# What makes a better nanobody against an Actinomyces ImmA/IrrE metallo-endopeptidase?

The surface this nanobody covers is a patch of β-strands, with an adjoining loop and a little helix, on an ImmA/IrrE family metallo-endopeptidase from Actinomyces. All structures and binding outcomes here are computed predictions, with no assay behind them.

Target sequence: MRPTMDALLDNAAEQGILVHWVTRMPAGLRGAYHLATRMILLREGMPDRLAVPTLMHELEHARRGDDGHQGGAVEAHINRAVACRLVTPESYRRAEVAVGPHPGALAVELDVARWVVAAYQDMLRVR

Starting nanobody: EVQLVESGGGLVQPGGSLRLSCAASGRISSIHIMGWFRQAPGQEREFVALIDWDSGRTDYSDSAKGRFTISRDNAKNTVYLQMNSLKPEDTGVYFCAAITIDRGIHFYWGQGTQVTVSS

Predicted complex (target, then binder):
């Protein structure tokens, strides 16, 4: 169900998208997509639990054909799309019953990054 | 802003070697990555090699692996591309790139240097 890092990298390569890891990024930035060169940059040193959803996020920019910086609404929309691919309604319901609604506890229970849970919960509110 | 000046292109026979150089000036402290792209007539500009400015980690296209080596001299703010075992399909204009990251990715390009591989 959930994509592996290797599968995502293979998918990027099939689309002609270069993925390159960088040592240094501005605070808070984990990844970025550049349309003209079809390049994704990822911050080096992320565990897969964080790297996978980050790469999925940047691949969504690539799918959309985004050029340059996007606003908060677009970023939130992409984050919700990523969350829906990593968390199912069934798994979320079971996790919430087991550990309650707090994103930290849910992230551990669901085995995803905290921001993925937050984006999933945001998706439920936007409906 | 970042300015980039390439040199080292030329005409070479198949199997030959060339070394490209690219000197960076301007706001060089903002550079995260430097690299090389190439463009043949009628084709899109394609990735050749990148080097992380801080760590020296490199990435290569499939066509460059094993034949090309990117390196840097941080004291001179210069990146090099050693191209060995050159083939006619390596012919094109080679562009130096500097990549800065600030809220997004910004590319600065040199004017390019012609590499022609023909018998």

Numbering runs sequentially along each chain, without an antibody scheme. Initially, the binder's CDR1 and CDR2 meet the target from His20 to Arg24, while CDR3 lies against target residues including Pro26, His34, Met39 and Leu41. Each round mutates the best binder so far, called the parent sequence.

## Round 1: Leu50Phe

Relative to the parent sequence, Leu50Phe weakens the predicted association with the target. Leu50 in CDR2 rests against target His20, whereas the mutant cannot be placed reliably. An aromatic ring may be too bulky here, and leucine stays.

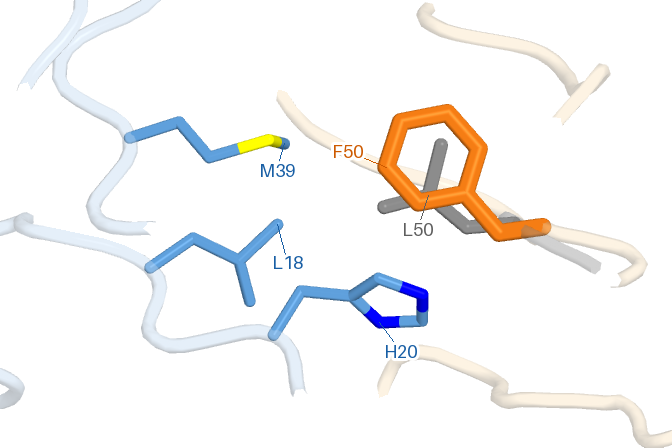
Leu50Phe is shown with the old side chain in gray, the new one in orange, and target Leu18, His20 and Met39 in blue. Each close-up shows one of several predicted models, with close polar atoms joined by dashes; the text counts only contacts that most of the models share.

## Round 2: Ser55His and Phe107Arg

Ser55His with Phe107Arg makes the modelled interaction much weaker than the parent's. Binder Ser55 normally hydrogen-bonds to target Thr23, and Phe107 in CDR3 covers target His34, Thr37 and Met39. The mutant has no dependable pose and is dropped. Burying a charge at position 107 could be costly, but either mutation might be responsible.

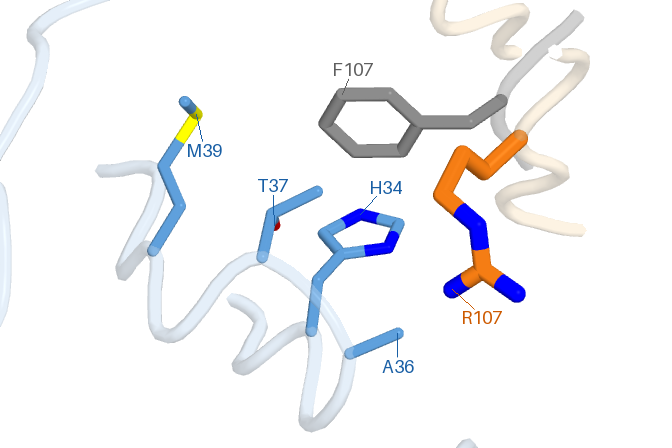
Phe107Arg is shown with target His34, Thr37 and Met39.

## Round 3: Ile105Leu and Phe107Leu

Predicted binding after Ile105Leu and Phe107Leu is weaker, so neither is kept. Binder position 105 retains target His34 and Leu41 but trades Ala32 and Tyr33 for Pro26. Leu107 reaches only target Thr37, losing His34 and Met39. Since both replacements are hydrophobic, shape probably matters in this part of CDR3.

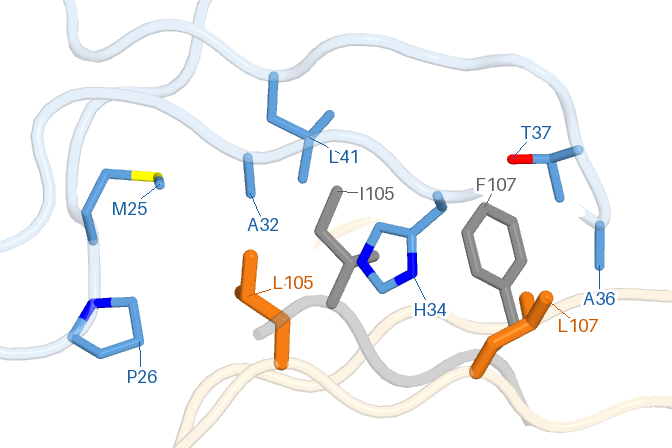
Ile105Leu and Phe107Leu appear with target Pro26, Ala32, His34, Thr37 and Leu41.

## Round 4: Gly104Val

Gly104Val strengthens the computed association and joins the parent sequence. The CDR3 glycine has no stable target contact, while valine touches target Gly68. Elsewhere, binder Ile33 loses target His20, and binder Ile101 loses target Val22. The gain may come from the added packing or from a less flexible loop.

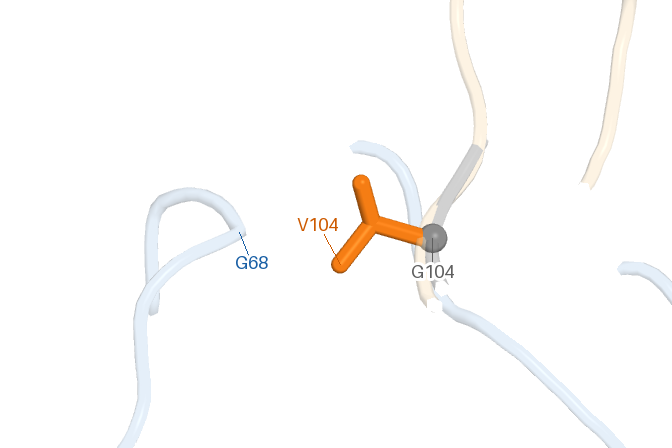
Gly104Val is shown with target Gly68.

## Round 5: Leu50Tyr and Asp52Phe

Leu50Tyr with Asp52Phe makes the predicted interaction much weaker, and the parent stands. Binder Leu50 lies against target His20, and binder Asp52 hydrogen-bonds to the side chain and backbone of target Thr23. The mutant gives no trustworthy pose. Crowding at position 50 would fit round 1, though phenylalanine also cannot make aspartate's hydrogen bonds.

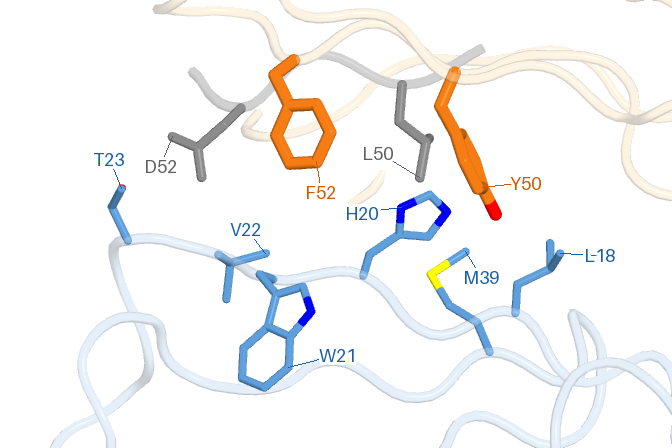
Leu50Tyr and Asp52Phe appear with target His20, Trp21, Val22 and Thr23.

## Round 6: Ser55Arg and Ile99His

Binding after Ser55Arg and Ile99His is expected to be weaker, so both are discarded. Arg55 exchanges serine's hydrogen bond to target Thr23 for packing and adds a salt bridge to target Glu44. Ile99 only grazes target Met39 and Leu41, whereas His99 presses against target His34 and Met39. However, binder Asp52 loses its hydrogen bonds to target Thr23. The contacts alone do not explain the decline.

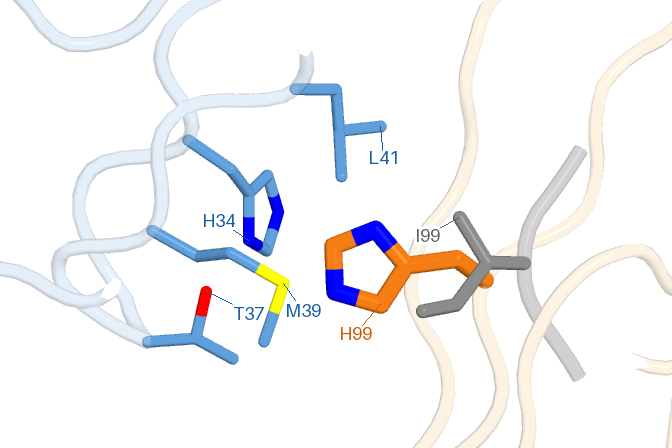
Ile99His is shown with target His34, Met39 and Leu41.

## Round 7: Ile101Leu

Relative to the parent sequence, Ile101Leu weakens the modelled association. This CDR3 position keeps target Pro26 and Leu41 but swaps Met25 for Val22, while binder Asp52 and Ser55 lose their hydrogen bonds to target Thr23. The altered branching may shift how the nanobody sits. Isoleucine stays.

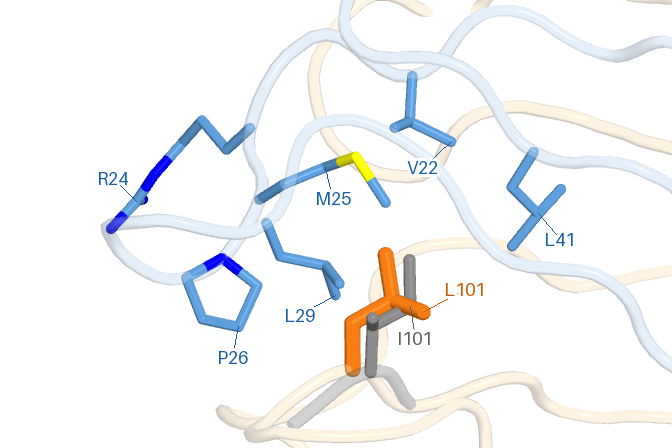
Ile101Leu appears with target Val22, Met25, Pro26 and Leu41.

## Round 8: Ile33Asp and Ser55Asn

Ile33Asp with Ser55Asn makes the predicted interaction much stronger, and both carry forward. In CDR1, Ile33 touches target Val22 and Leu41; Asp33 instead lies against target His20 and hydrogen-bonds to it. Asn55 only brushes target Thr23, and the hydrogen bonds from binder positions 52 and 55 to that residue disappear.

Meanwhile, binder His32 gains packing against target Val22 and a hydrogen bond to the Thr23 backbone, and binder Ser30 gains a backbone hydrogen bond to target Arg24. A carboxylate is a good partner for histidine and plausibly helps seat CDR1, although this round cannot separate the mutations.

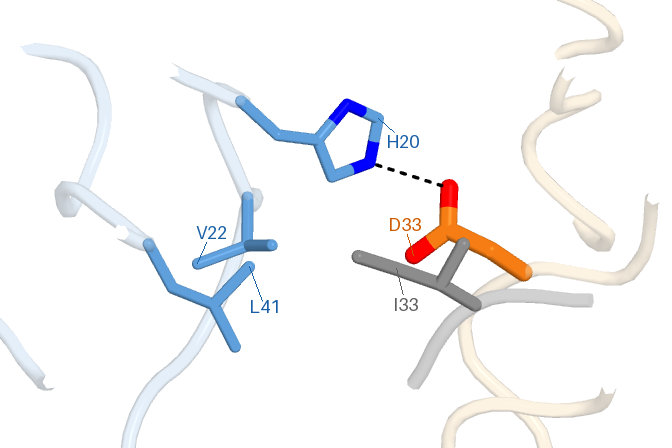
Ile33Asp is shown with target His20, Val22 and Leu41.

## Round 9: Asp59Glu and Arg103Ser

Computed binding after Asp59Glu and Arg103Ser is stronger, and both enter the parent sequence. By now Asp59 in CDR2 only skims target Leu18, Val19 and His20, whereas Glu59 hydrogen-bonds to His20. Binder position 103 hardly meets target Pro26 with either side chain. Glutamate's longer reach is a plausible explanation, but removing the arginine may also contribute.

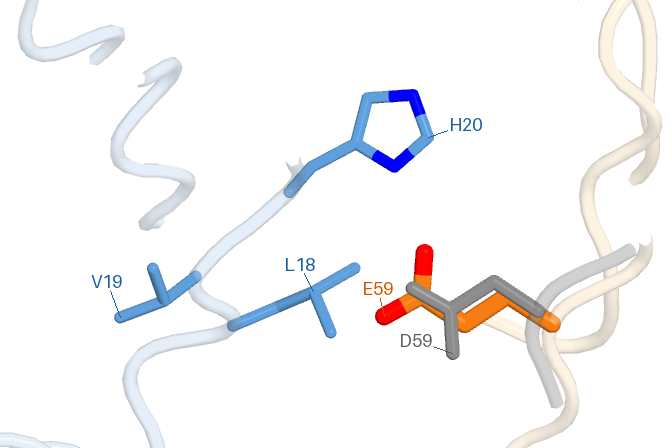
Asp59Glu appears with target Leu18, Val19 and His20.

## Round 10: Asp33Pro and Glu59Asp

Asp33Pro with Glu59Asp greatly weakens the predicted association, so the parent is kept. Pro33 still touches target His20, but both mutated positions lose their hydrogen bonds to it. Binder Ile101 also loses target Pro26. New packing of binder Ile99 against target Met39 and Leu41 apparently cannot compensate.

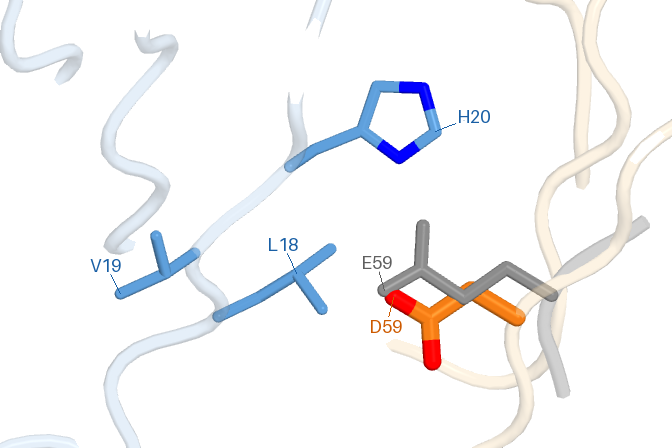
Glu59Asp is shown with target Leu18, Val19 and His20.

## Round 11: Ser30Gly and Phe107Leu

Ser30Gly with Phe107Leu makes the modelled interaction much weaker, and neither is retained. Gly30 preserves the backbone hydrogen bond to target Arg24. Leu107 keeps target His34 and Thr37 but loses Met39, which binder Ile99 now touches. Losing the ring may hurt, consistent with round 3, though glycine could also loosen CDR1.

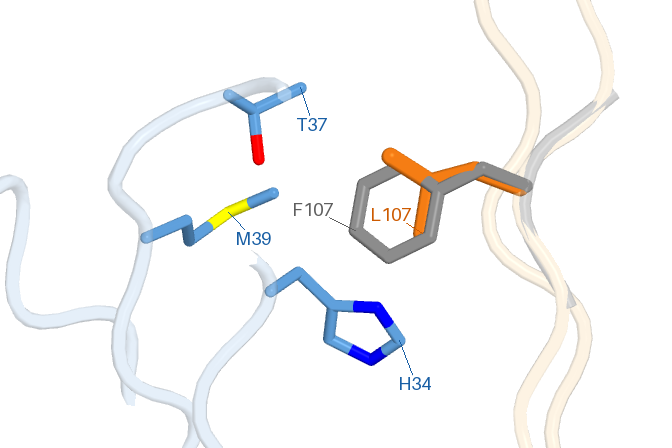
Phe107Leu appears with target His34, Thr37 and Met39.

## Round 12: Ile105Ser and Phe107Tyr

Binding after Ile105Ser and Phe107Tyr is predicted to be much weaker, so the parent stands. Binder Ile105 currently covers target Met25, Pro26 and Leu41, and binder Phe107 covers target His34, Thr37 and Met39. No reliable placement emerges for the mutant. Serine removes hydrophobic bulk and tyrosine adds a hydroxyl, and either could suit this largely nonpolar surface poorly.

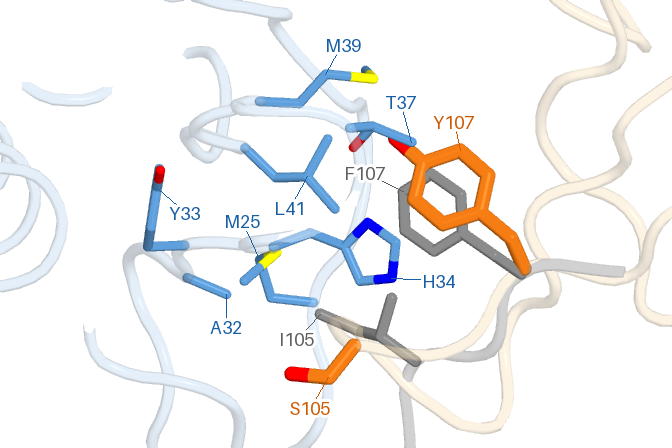
Ile105Ser and Phe107Tyr are laid onto the earlier design's pose, with target Met25, His34, Thr37, Met39 and Leu41.

## Round 13: Val104Ser

Val104Ser leaves the computed association about the same, and valine stays. In this parent, Val104 no longer rests on target Gly68 and only grazes target Pro26, as does serine. The earlier gain may therefore owe more to replacing glycine than to valine itself.

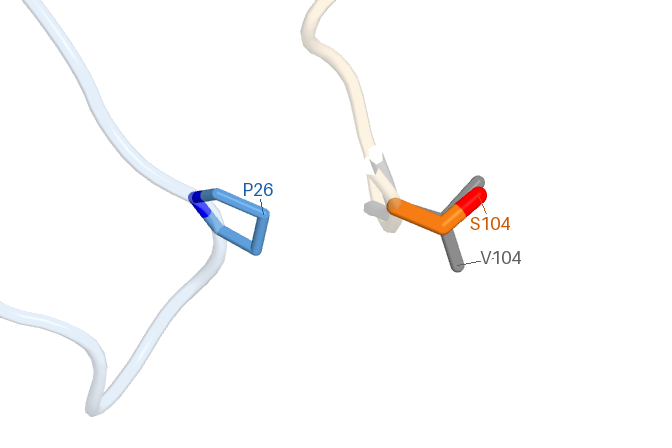
Val104Ser is shown with target Pro26.

## Round 14: Asp33Pro

Asp33Pro alone makes the predicted interaction much weaker and is rejected. Proline touches target His20 without aspartate's hydrogen bond. Binder Ser30 and Ile101 lose their backbone hydrogen bonds to target Arg24, and Ile101 leaves target Pro26, although binder Ile99 gains packing. This mutation thus suffices for a large loss, probably through the missing carboxylate, a constrained backbone, or both.

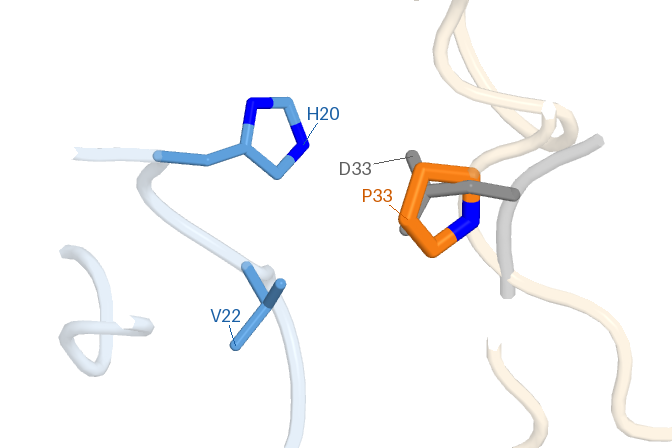
Asp33Pro appears with target His20 and Val22.

## Round 15: His32Tyr and Asp33Phe

Modelled binding after His32Tyr and Asp33Phe is much weaker, and both are dropped. Tyr32 preserves histidine's contacts with target Val22, Thr23 and Arg24. Phe33 lies against target His20 and Val22 but loses the hydrogen bond. The salt bridge from binder Arg57 to target Glu44 also goes, as does some CDR3 packing. The contacts point toward position 33 without clearing Tyr32.

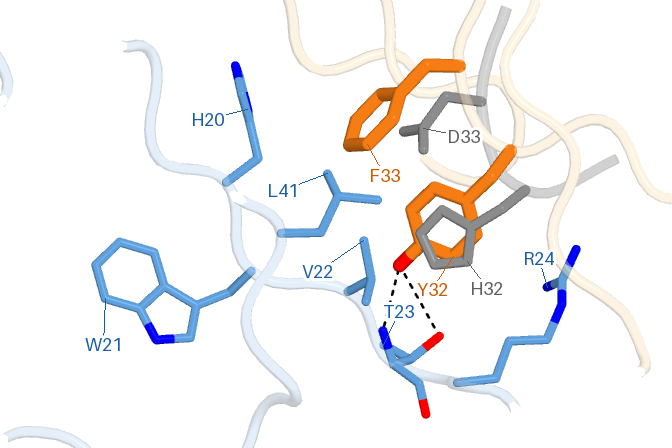
His32Tyr and Asp33Phe are shown with target His20, Val22, Thr23 and Arg24.

## What this target wants from a binder

The best design comes from round 9 and carries Ile33Asp, Ser55Asn, Asp59Glu, Arg103Ser and Gly104Val. Its predicted binding is much stronger than the starting nanobody's, and its interface is modelled with confidence.

Final nanobody: EVQLVESGGGLVQPGGSLRLSCAASGRISSIHDMGWFRQAPGQEREFVALIDWDNGRTEYSDSAKGRFTISRDNAKNTVYLQMNSLKPEDTGVYFCAAITIDSVIHFYWGQGTQVTVSS

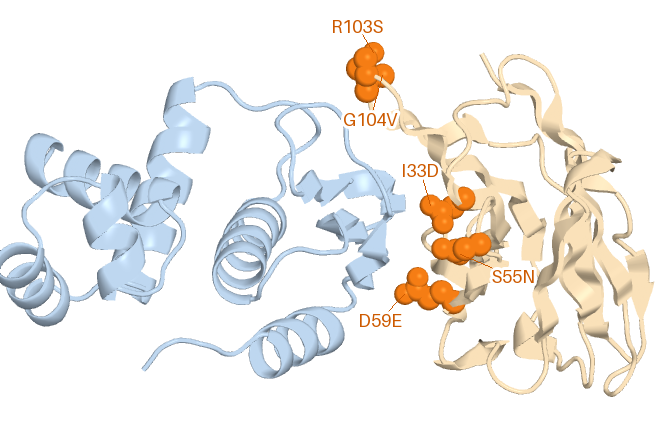
The whole final complex is shown with the target in pale blue, the binder in pale orange, and side chains that differ from the start as orange spheres.

The predictions favor hydrogen-bond partners around target His20, supplied by binder Asp33 and Glu59, with a compact Leu50 alongside. Binder Ser30, His32 and Ile101 hold the target loop at Thr23 and Arg24 through hydrogen bonds, while binder Arg57 reaches target Glu44 and the Trp21 backbone.

In CDR3, they favor branched hydrophobic Ile101 and Ile105 over the target's Met25, Pro26 and Leu41 patch, and aromatic Phe107 over target His34, Thr37 and Met39. Positions 105 and 107 are only changed in pairs of mutations, so those preferences are less certain. The binder's unmutated framework residues Phe37, Phe47 and Trp109 add packing around target Leu18, Thr37 and Met39, while binder position 104 accepts valine or serine.

The predictions argue against proline at binder position 33, aromatic rings at 50 and leucine at 101. More tentatively, they disfavor phenylalanine at 33 and smaller or more polar side chains at 105 and 107.